Q: What are the starting molecules, and how do they sit together?

A: The target is a DUF1934 domain-containing protein from Oscillospiraceae, possibly just one domain of it: MDVMIDMTSVQIVNEDRTVTELVTEGVYRMEGDTVHISYEDSEATGFEGSVTEVEVQGERLASIRRSGTATSNLVIETNKKHYCHYAMPFGEMVIGVYTHAIRNRLTPEGGELFLRYTIDMNGSYLSDNEIRLSVRKA

The binder is a nanobody, numbered sequentially along its chain: QVQLVESGGGLVRPGGSLRLSCAASGSISRFFSMGWYRQAPGKQRELVARIFPGDIPVYADSVKGRFTISRDNAKNAVYLQMNSLKPEDTAVYYCNAQIHLVLGIQYWGQGTQVTVSS

Predicted complex (target, then binder):
């Protein structure tokens, strides 16, 4: 299903809040309890030539994967920490992702997803993050 | 819209030093990361160094121990101190800012030429 995706992120770094929004077209499907969302990265994201894929299973597990010119796989699992490789043109960095919450209101027709997580690098705090993703028919 | 302007490039002999500066038109304290890339003639653009929150740096293997990245949030600037320069470091050096890890949203400067030659 062709959709419009509105992603709003709140990033907190040492009390500094940054609100970032991305609106893009994408593809949406639900298979059983798993939601699949994909969009092509553009000049606006800075990762042109890549595809970003979001997968969500209930309120337990999600992933945000990018492939193509940039490669990463963030694993987002409620109340758990994962170590994820974030690829850069030279050497990967390993980031820790601790997920505080997944709120899933996605249906076969679209809806909303909320993610809240904390990122570190080698145990050093980087940021607190909230992502709200809204999906509607194109 | 963020604008990035590099300066500090030039001609230097092998073993010399240069300091590159990248001035941003907005507050850099809100960016996820900033860094330096370089592109030599006939080669792909490559990462040199990036700086993350908490002033945590990452370097390409080819420059570790010789280059130091730093930032000054009050001046909205990022610096690259390049020591022990080699002919292989000859390139156009570009500043990059990335606003968000997941969403991306990147800005590039116009570049500054660094030439290391006898």
């Amino acid at each position: 299903m062709d959709v419009m995706i509105d992603m709003t992120s709140v990033q907190i770094v040492n009390e500094d809040r940054t609100v970032t929004e991305l609106v893009t077209e994408g593809v949406y499907r639900m298979e059983g309890d798993t939601v699949h969302i994909s969009y092509e990265d553009s000049e606006a994201t800075g990762f042109e030539g890549s595809v970003t894929e979001v997968e969500v299973q209930g309120e337990r597990l999600a992933s945000i994967r990018r492939s193509g010119t940039a490669t990463s796989n963030l694993v987002i699992e409620t109340n758990k920490k994962h170590y994820c490789h974030y690829a850069m043109p030279f050497g990967e960095m390993v980031i820790g992702v601790y997920t505080h919450a997944i709120r899933n209101r996605l249906t076969p027709e679209g809806g909303e997803l909320f993610l809240r997580y904390t990122i570190d690098m080698n145990g050093s705090y980087l940021s607190d993050n909230e992502i709200r993703l809204s999906v509607r028919k194109a | 819209q963020v604008q990035l302007v590099e300066s500090g490039g030039g001609l230097v002999r092998p073993g010399g030093s240069l300091r590159l500066s990248c001035a941003a038109s907005g507050s850099i304290s809100r960016f996820f990361s900033m860094g330096w890339y370089r592109q030599a003639p006939g080669k792909q653009r490559e990462l040199v160094a990036r700086i993350f929150p908490g002033d945590i740096p990452v370097y390409a293997d080819s420059v570790k121990g010789r280059f130091t990245i730093s930032r000054d949030n009050a001046k909205n600037a990022v610096y690259l101190q390049m020591n022990s320069l080699k002919p292989e470091d000859t390139a156009v050096y570009y500043c990059n800012a990335q606003i968000h890890l997941v969403l991306g949203i990147q800005y590039w400067g116009q570049g500054t030429q660094v030439t290391v030659s006898s």

All structures and outcomes here are computed predictions, not measurements. The binder's CDR3 loop lies against the target's strands, from Ser9 and Thr20 to Tyr86, and bonds backbone to backbone with the target's Thr45. CDR2 covers the target's Met93, Met121 and Leu126, while the framework meets its Phe90.

Q: The first trial changes glutamine 98 to aspartate and isoleucine 99 to asparagine in CDR3. Gln98 grazes the target's Phe47, and Ile99's backbone bonds to its Gln11. These substitutions would impair recognition. True?

A: Not true; predicted recognition stays steady, and the starting sequence remains the working design. Asp98 makes no lasting contact. Asn99 keeps the backbone bond, which probably needs no particular side chain.

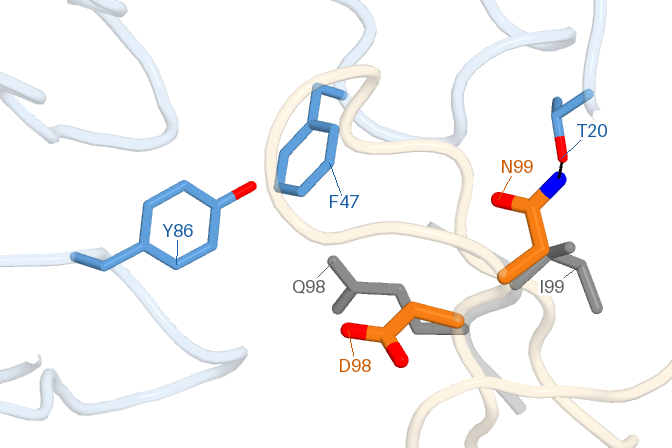
Glutamine 98 to aspartate and isoleucine 99 to asparagine near the target's Thr20, Phe47 and Tyr86, with old side chains gray, new ones orange and target residues blue. In every panel, a dashed line is a polar contact in that particular model; the discussion ignores those that don't recur across predictions.

Q: Leu103 in CDR3 rests on the target's Met7, Ser9 and Thr20. I'm worried leucine 103 to histidine might wreck binding. Should I be?

A: No, it seems to leave predicted binding alone, and the working design stands. His103 loses Thr20 but still meets Met7 and Ser9, adding a hydrogen bond to the serine that may offset the loss.

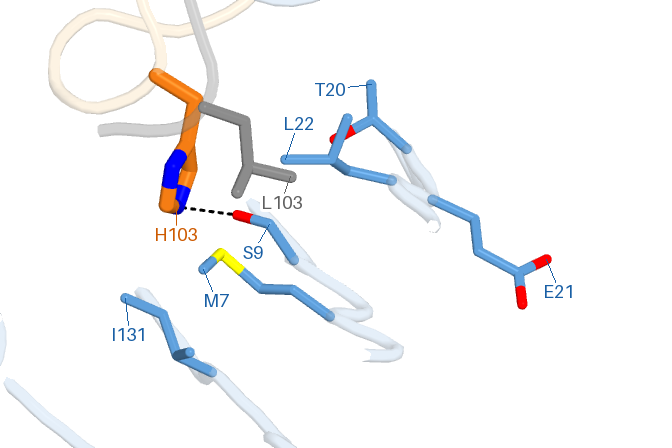
Leucine 103 to histidine beside the target's Met7, Ser9 and Thr20.

Q: Leu101 in CDR3 lies against the target's Tyr86 and Ile95. Give me a call on leucine 101 to arginine: keep, cut, or indifferent?

A: Cut; predicted binding is far worse. The complex has no reliable placement, so there are no new contacts to read. Burying a charge among nonpolar side chains is a likely cause.

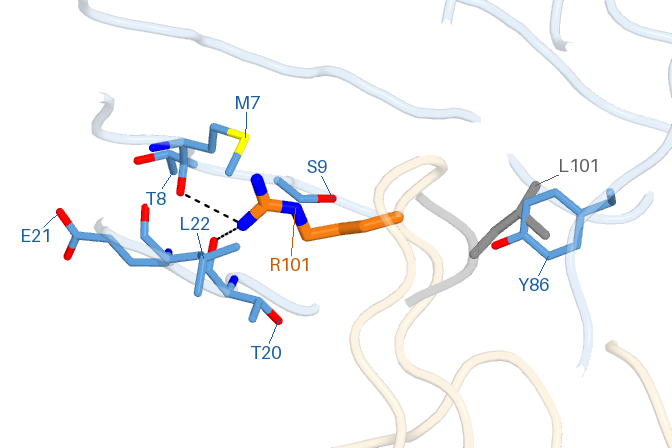
Leucine 101 to arginine, with the target's Met7, Ser9, Thr20 and Tyr86.

Q: In CDR3, Gly104 skims the target's Thr45 and Phe47, and Gln106 touches its Gly46. Glycine 104 to tryptophan with glutamine 106 to threonine would impair recognition. True?

A: True, recognition is predicted to suffer, so both are dropped. Trp104 meets the target's Phe47, Arg66 and Tyr86, and Thr106 bonds to its Thr45 backbone. However, the binder's Val102 and Ile105 lose their backbone bonds to the target's Arg66 and Thr45. The bulky ring may displace the loop, though either substitution could be responsible.

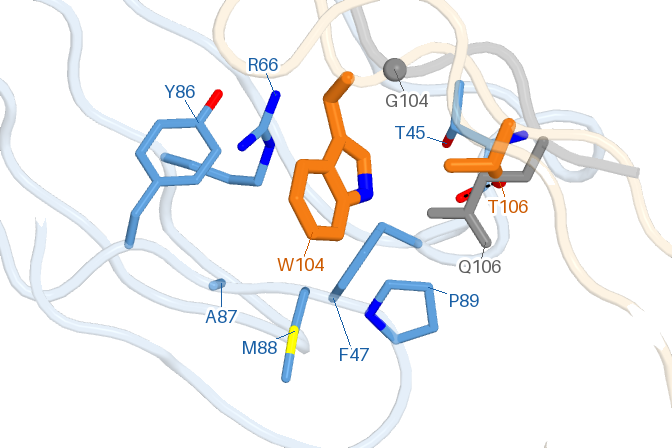
Glycine 104 to tryptophan and glutamine 106 to threonine near the target's Thr45, Phe47, Arg66 and Tyr86.

Q: Ile99 holds the target's Gln11 through its backbone. Should I worry that isoleucine 99 to glycine might wreck binding?

A: No, predicted binding is about the same, and the working design is unchanged. Gly99 only brushes the target's Gln11 and Thr20. With asparagine also tolerated, this side chain appears to contribute little.

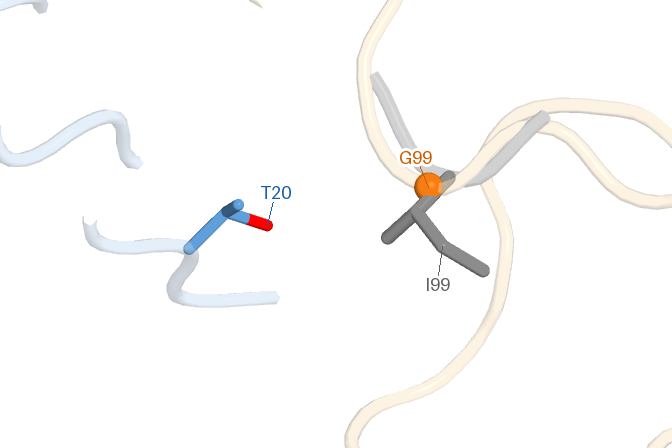
Isoleucine 99 to glycine near the target's Thr20.

Q: Ile105 in CDR3 leans on the target's Thr20 and pairs with its Thr45 backbone. What's your call on isoleucine 105 to tyrosine?

A: Keep; predicted binding improves, and this becomes the working design. Tyr105 retains those contacts, reaches the target's Ala44 and hydrogen-bonds to its Glu21 backbone. A ring with a polar tip seems well suited to spanning the strand and helix here.

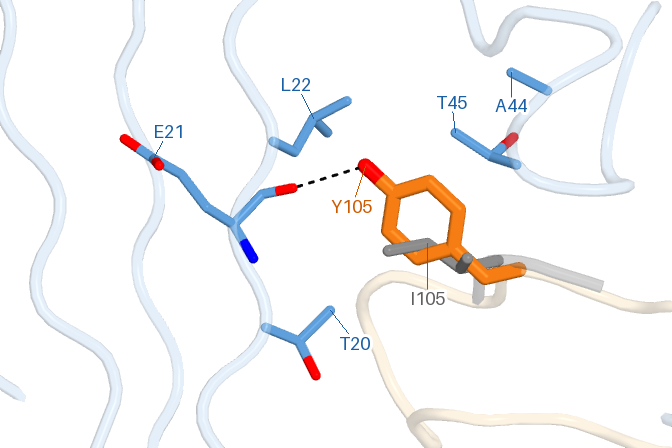
Isoleucine 105 to tyrosine among the target's Thr20, Glu21, Ala44 and Thr45.

Q: Now take that tyrosine, with its hold on the target's Thr20, Glu21, Ala44 and Thr45. Tyrosine 105 to asparagine would impair recognition. True?

A: True, predicted recognition weakens, so tyrosine stays. Asn105 keeps only the backbone pairing with Thr45. It is probably too short and polar to cover the same surface.

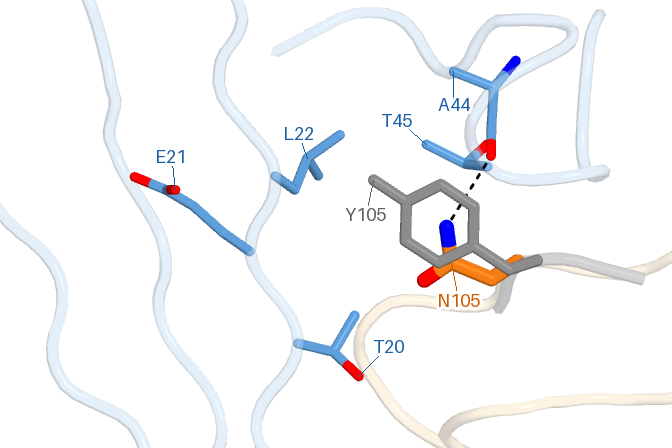
Tyrosine 105 to asparagine among the target's Thr20, Glu21, Ala44 and Thr45.

Q: Gly54 in CDR2 has no stable contact, and Gln106 now rests on the target's Pro89. Might glycine 54 to arginine with glutamine 106 to phenylalanine wreck binding?

A: No, the pair should enhance predicted binding, and both join the working design. Arg54 lies along the target's Tyr125 and bonds to its backbone. Phe106 covers the target's Gly46, Phe47 and Pro89, a nonpolar patch that suits a ring. Either or both could explain the gain.

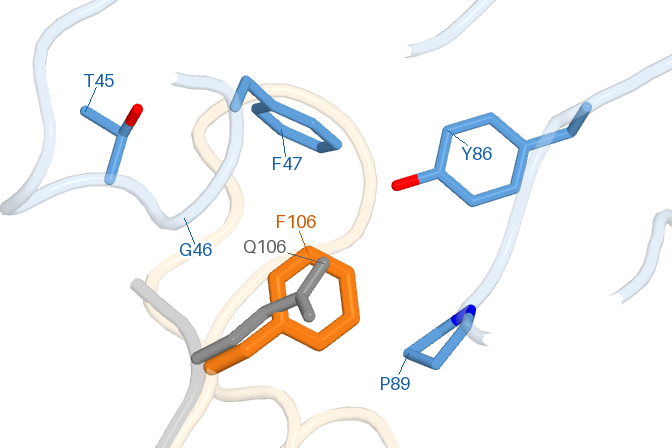
Glutamine 106 to phenylalanine beside the target's Gly46, Phe47 and Pro89.

Q: Ile28 in CDR1 makes no lasting contact. Leu101 now touches the target's Tyr86, Ile95 and Ile119, with a backbone bond to Tyr86. Isoleucine 28 to threonine with leucine 101 to methionine: keep, cut, or indifferent?

A: Keep; binding is predicted to improve, and both carry forward. Thr28 also stays clear of the target. Met101 retains leucine's contacts, adds the target's Met93 and bonds through its backbone to Gln11. A flexible, uncharged chain plausibly fits this pocket better, though the methionine is not tested alone.

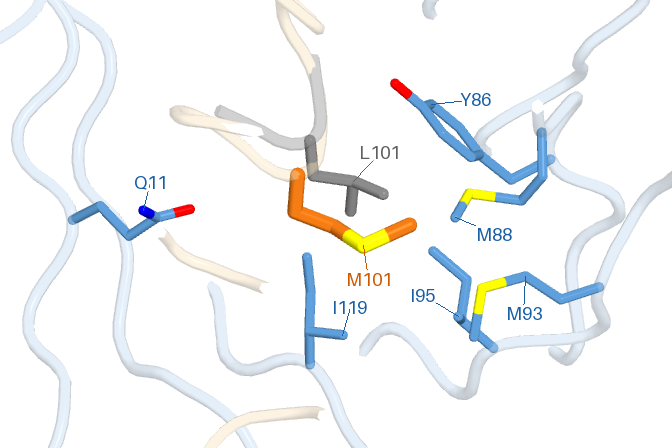
Leucine 101 to methionine among the target's Tyr86, Met93, Ile95 and Ile119.

Q: Ile56 in CDR2 grazes the target's Met121 and Ser124 through Leu126, while Phe106 covers its Phe47, Met88 and Pro89. Isoleucine 56 to leucine with phenylalanine 106 to histidine would impair recognition. True?

A: True, the prediction is for poorer recognition, and neither is kept. Leu56 settles on the target's Met121 and Ser124. His106 touches its Gly46 and Phe47 but loses Met88 and Pro89. The smaller, more polar ring may suit that patch less, although leucine could share the blame.

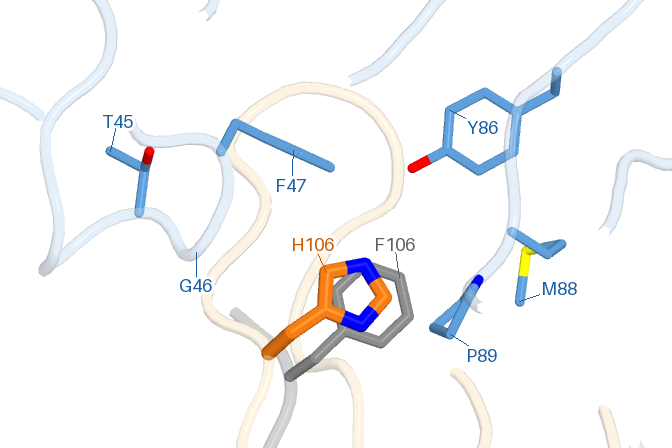
Phenylalanine 106 to histidine near the target's Gly46, Phe47, Met88 and Pro89.

Q: Gln98 now has only glancing contact with the target's Tyr86 and Met88. Should I worry about glutamine 98 to arginine?

A: Yes, binding is predicted to worsen, so glutamine stays. Arg98 lies against the target's Tyr86 and hydrogen-bonds to it and to the Ala87 backbone. Yet the binder's Val102 leaves the target's Leu74 and Tyr117, and Phe106 leaves its Met88. The long side chain may gain its bonds at its neighbours' expense.

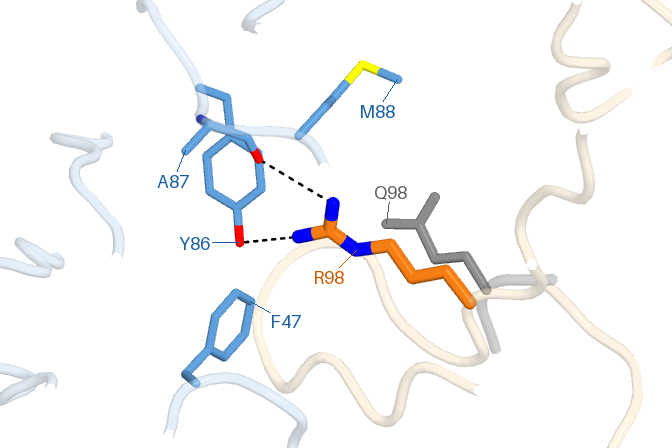
Glutamine 98 to arginine beside the target's Tyr86, Ala87 and Met88.

Q: Arg54 lies on the target's Tyr125 and bonds to its backbone, and Leu103 touches its Thr20. Your call on arginine 54 to serine with leucine 103 to valine?

A: Cut both; predicted binding falls. Ser54 still touches Tyr125 but bonds to the target's Leu126 backbone instead, and Val103 trades Thr20 for Leu22. The binder's Phe32 and Phe52 both come off Leu126, which may be the cost, but it cannot be assigned to either substitution.

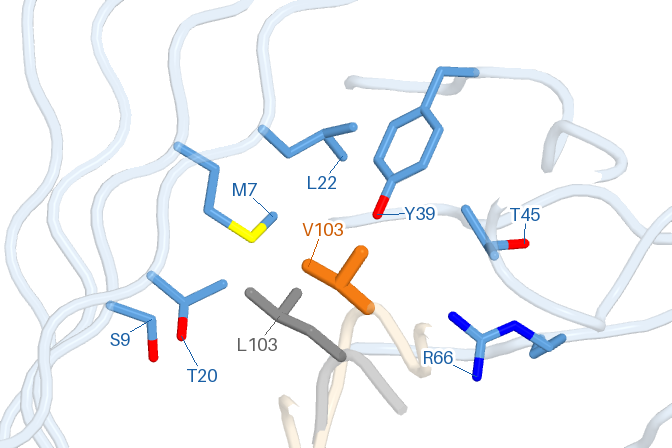
Leucine 103 to valine near the target's Thr20 and Leu22.

Q: Arg50 in CDR2 rests on the target's Met88, and Phe106 on its Phe47, Met88 and Pro89. Arginine 50 to histidine with phenylalanine 106 to tryptophan would impair recognition. True?

A: Not true; predicted recognition holds level, and the working design stays as it is. His50 meets the target's Met88 and Phe90. Trp106 covers the same patch as phenylalanine and adds a backbone bond to the target's Thr45, suggesting there is room for a larger ring.

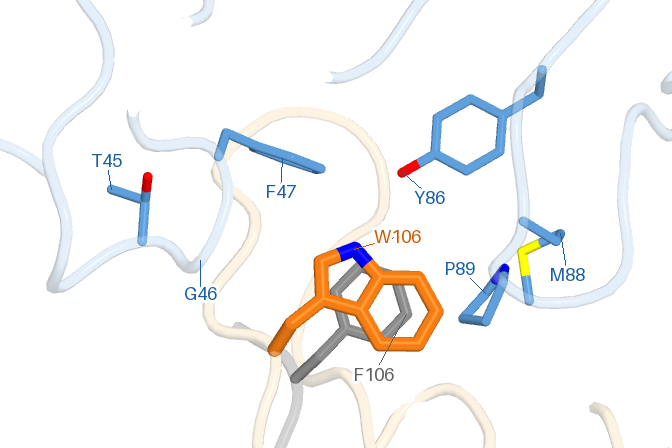
Phenylalanine 106 to tryptophan beside the target's Thr45, Phe47, Met88 and Pro89.

Q: Val102 in CDR3 touches the target's Leu74 and Tyr117, with backbone bonds to its Arg66 and Tyr86. Tyr105 spans the target's Thr20, Ala44 and Thr45. Could valine 102 to methionine with tyrosine 105 to glutamine wreck binding?

A: Binding is predicted to worsen, so neither is adopted. Met102 additionally reaches the target's Ile64 and Ile131 but loses the Tyr86 bond. Gln105 retains only the backbone pairing with Thr45. That echoes asparagine at this position, making the lost ring a likely contributor.

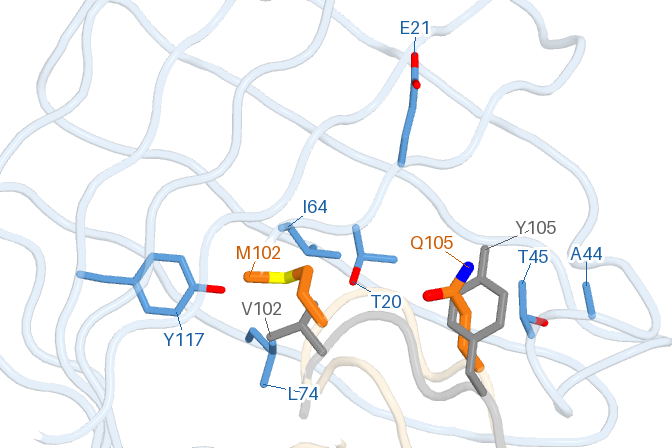
Valine 102 to methionine and tyrosine 105 to glutamine near the target's Thr20, Ala44, Leu74 and Tyr117.

Q: Val58 in CDR2 touches the target's Met121, and Gly104 skims its Thr45, Phe47 and Tyr86. Valine 58 to phenylalanine with glycine 104 to valine: keep, cut, or indifferent?

A: Cut; predicted binding drops sharply. Phe58 finds no stable contact. Val104 presses on the target's Phe47, while the binder's Val102 loses its hold on the target's Leu74, Tyr86 and Tyr117. As with tryptophan, a side chain at 104 may disturb the loop, though neither replacement is tested alone.

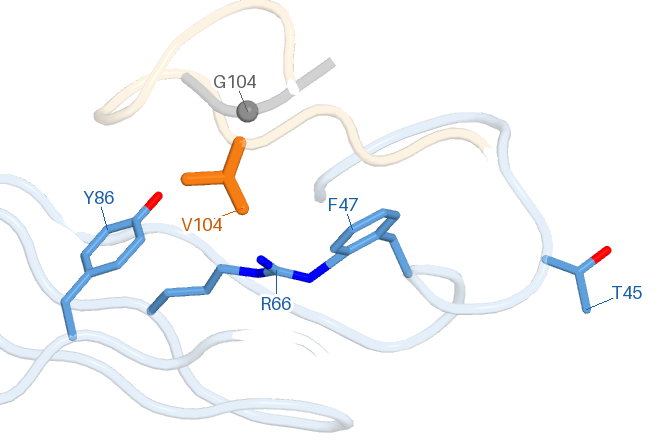
Glycine 104 to valine near the target's Thr45, Phe47 and Tyr86.

Q: Phe52 in CDR2 covers the target's Met93, Met121 and Leu126, and Ile56 brushes its Met121 and Ser124 through Leu126. Phenylalanine 52 to valine with isoleucine 56 to methionine would impair recognition. True?

A: True, predicted recognition is far poorer, and both are discarded. Val52 keeps Met93 and Leu126 but loses Met121, while Met56 meets Met121 and Ser124. Valine probably underfills this hydrophobic patch, though the methionine may also contribute.

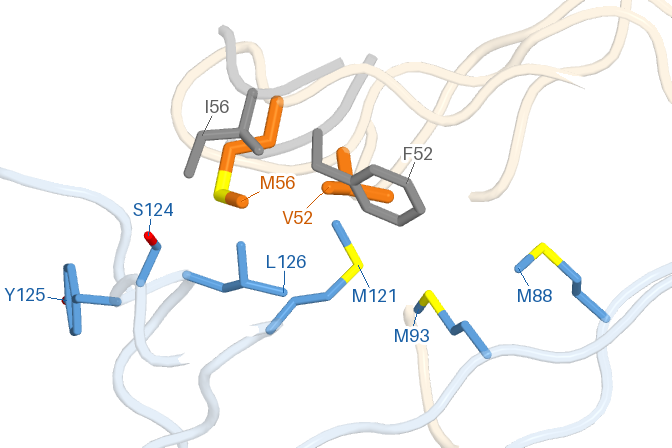
Phenylalanine 52 to valine and isoleucine 56 to methionine near the target's Met93, Met121, Ser124 and Leu126.

Q: Which design comes out best overall?

A: The one carrying Thr28, Arg54, Met101, Tyr105 and Phe106. It has a confidently modelled interface and is predicted to bind far better than the start: QVQLVESGGGLVRPGGSLRLSCAASGSTSRFFSMGWYRQAPGKQRELVARIFPRDIPVYADSVKGRFTISRDNAKNAVYLQMNSLKPEDTAVYYCNAQIHMVLGYFYWGQGTQVTVSS

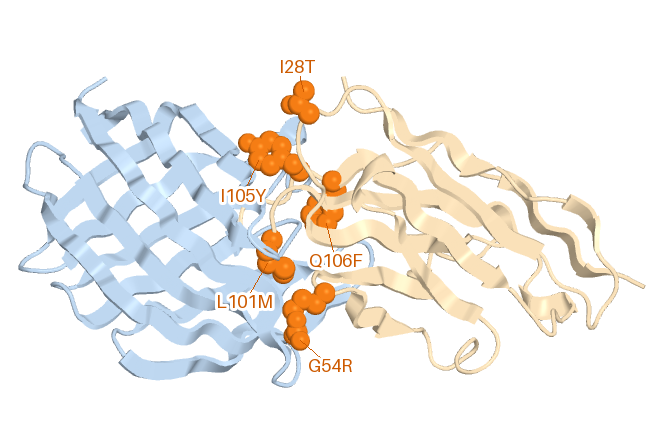
The final complex, with the target pale blue, the binder pale orange and side chains that differ from the start as orange spheres.

Q: What does this target want from a binder?

A: The predictions favor a CDR3 that combines backbone hydrogen bonds with nonpolar packing. They favor an uncharged, hydrophobic chain such as methionine at 101, against the target's Tyr86, Met93 and Ile95; tyrosine at 105, over its Thr20 and Ala44; and a large aromatic at 106, on its Phe47 and Pro89. Position 99 is permissive, and 103 accepts histidine.

Paired substitutions suggest, less firmly, keeping the binder's Val102 and Gly104, with Phe52 on the target's hydrophobic patch around Met121 and Arg54 along its Tyr125. The predictions disfavor arginine at 98 or 101, polar amides at 105 and, probably, bulk at 104. New contacts seem to help little when they dislodge the rest of the loop.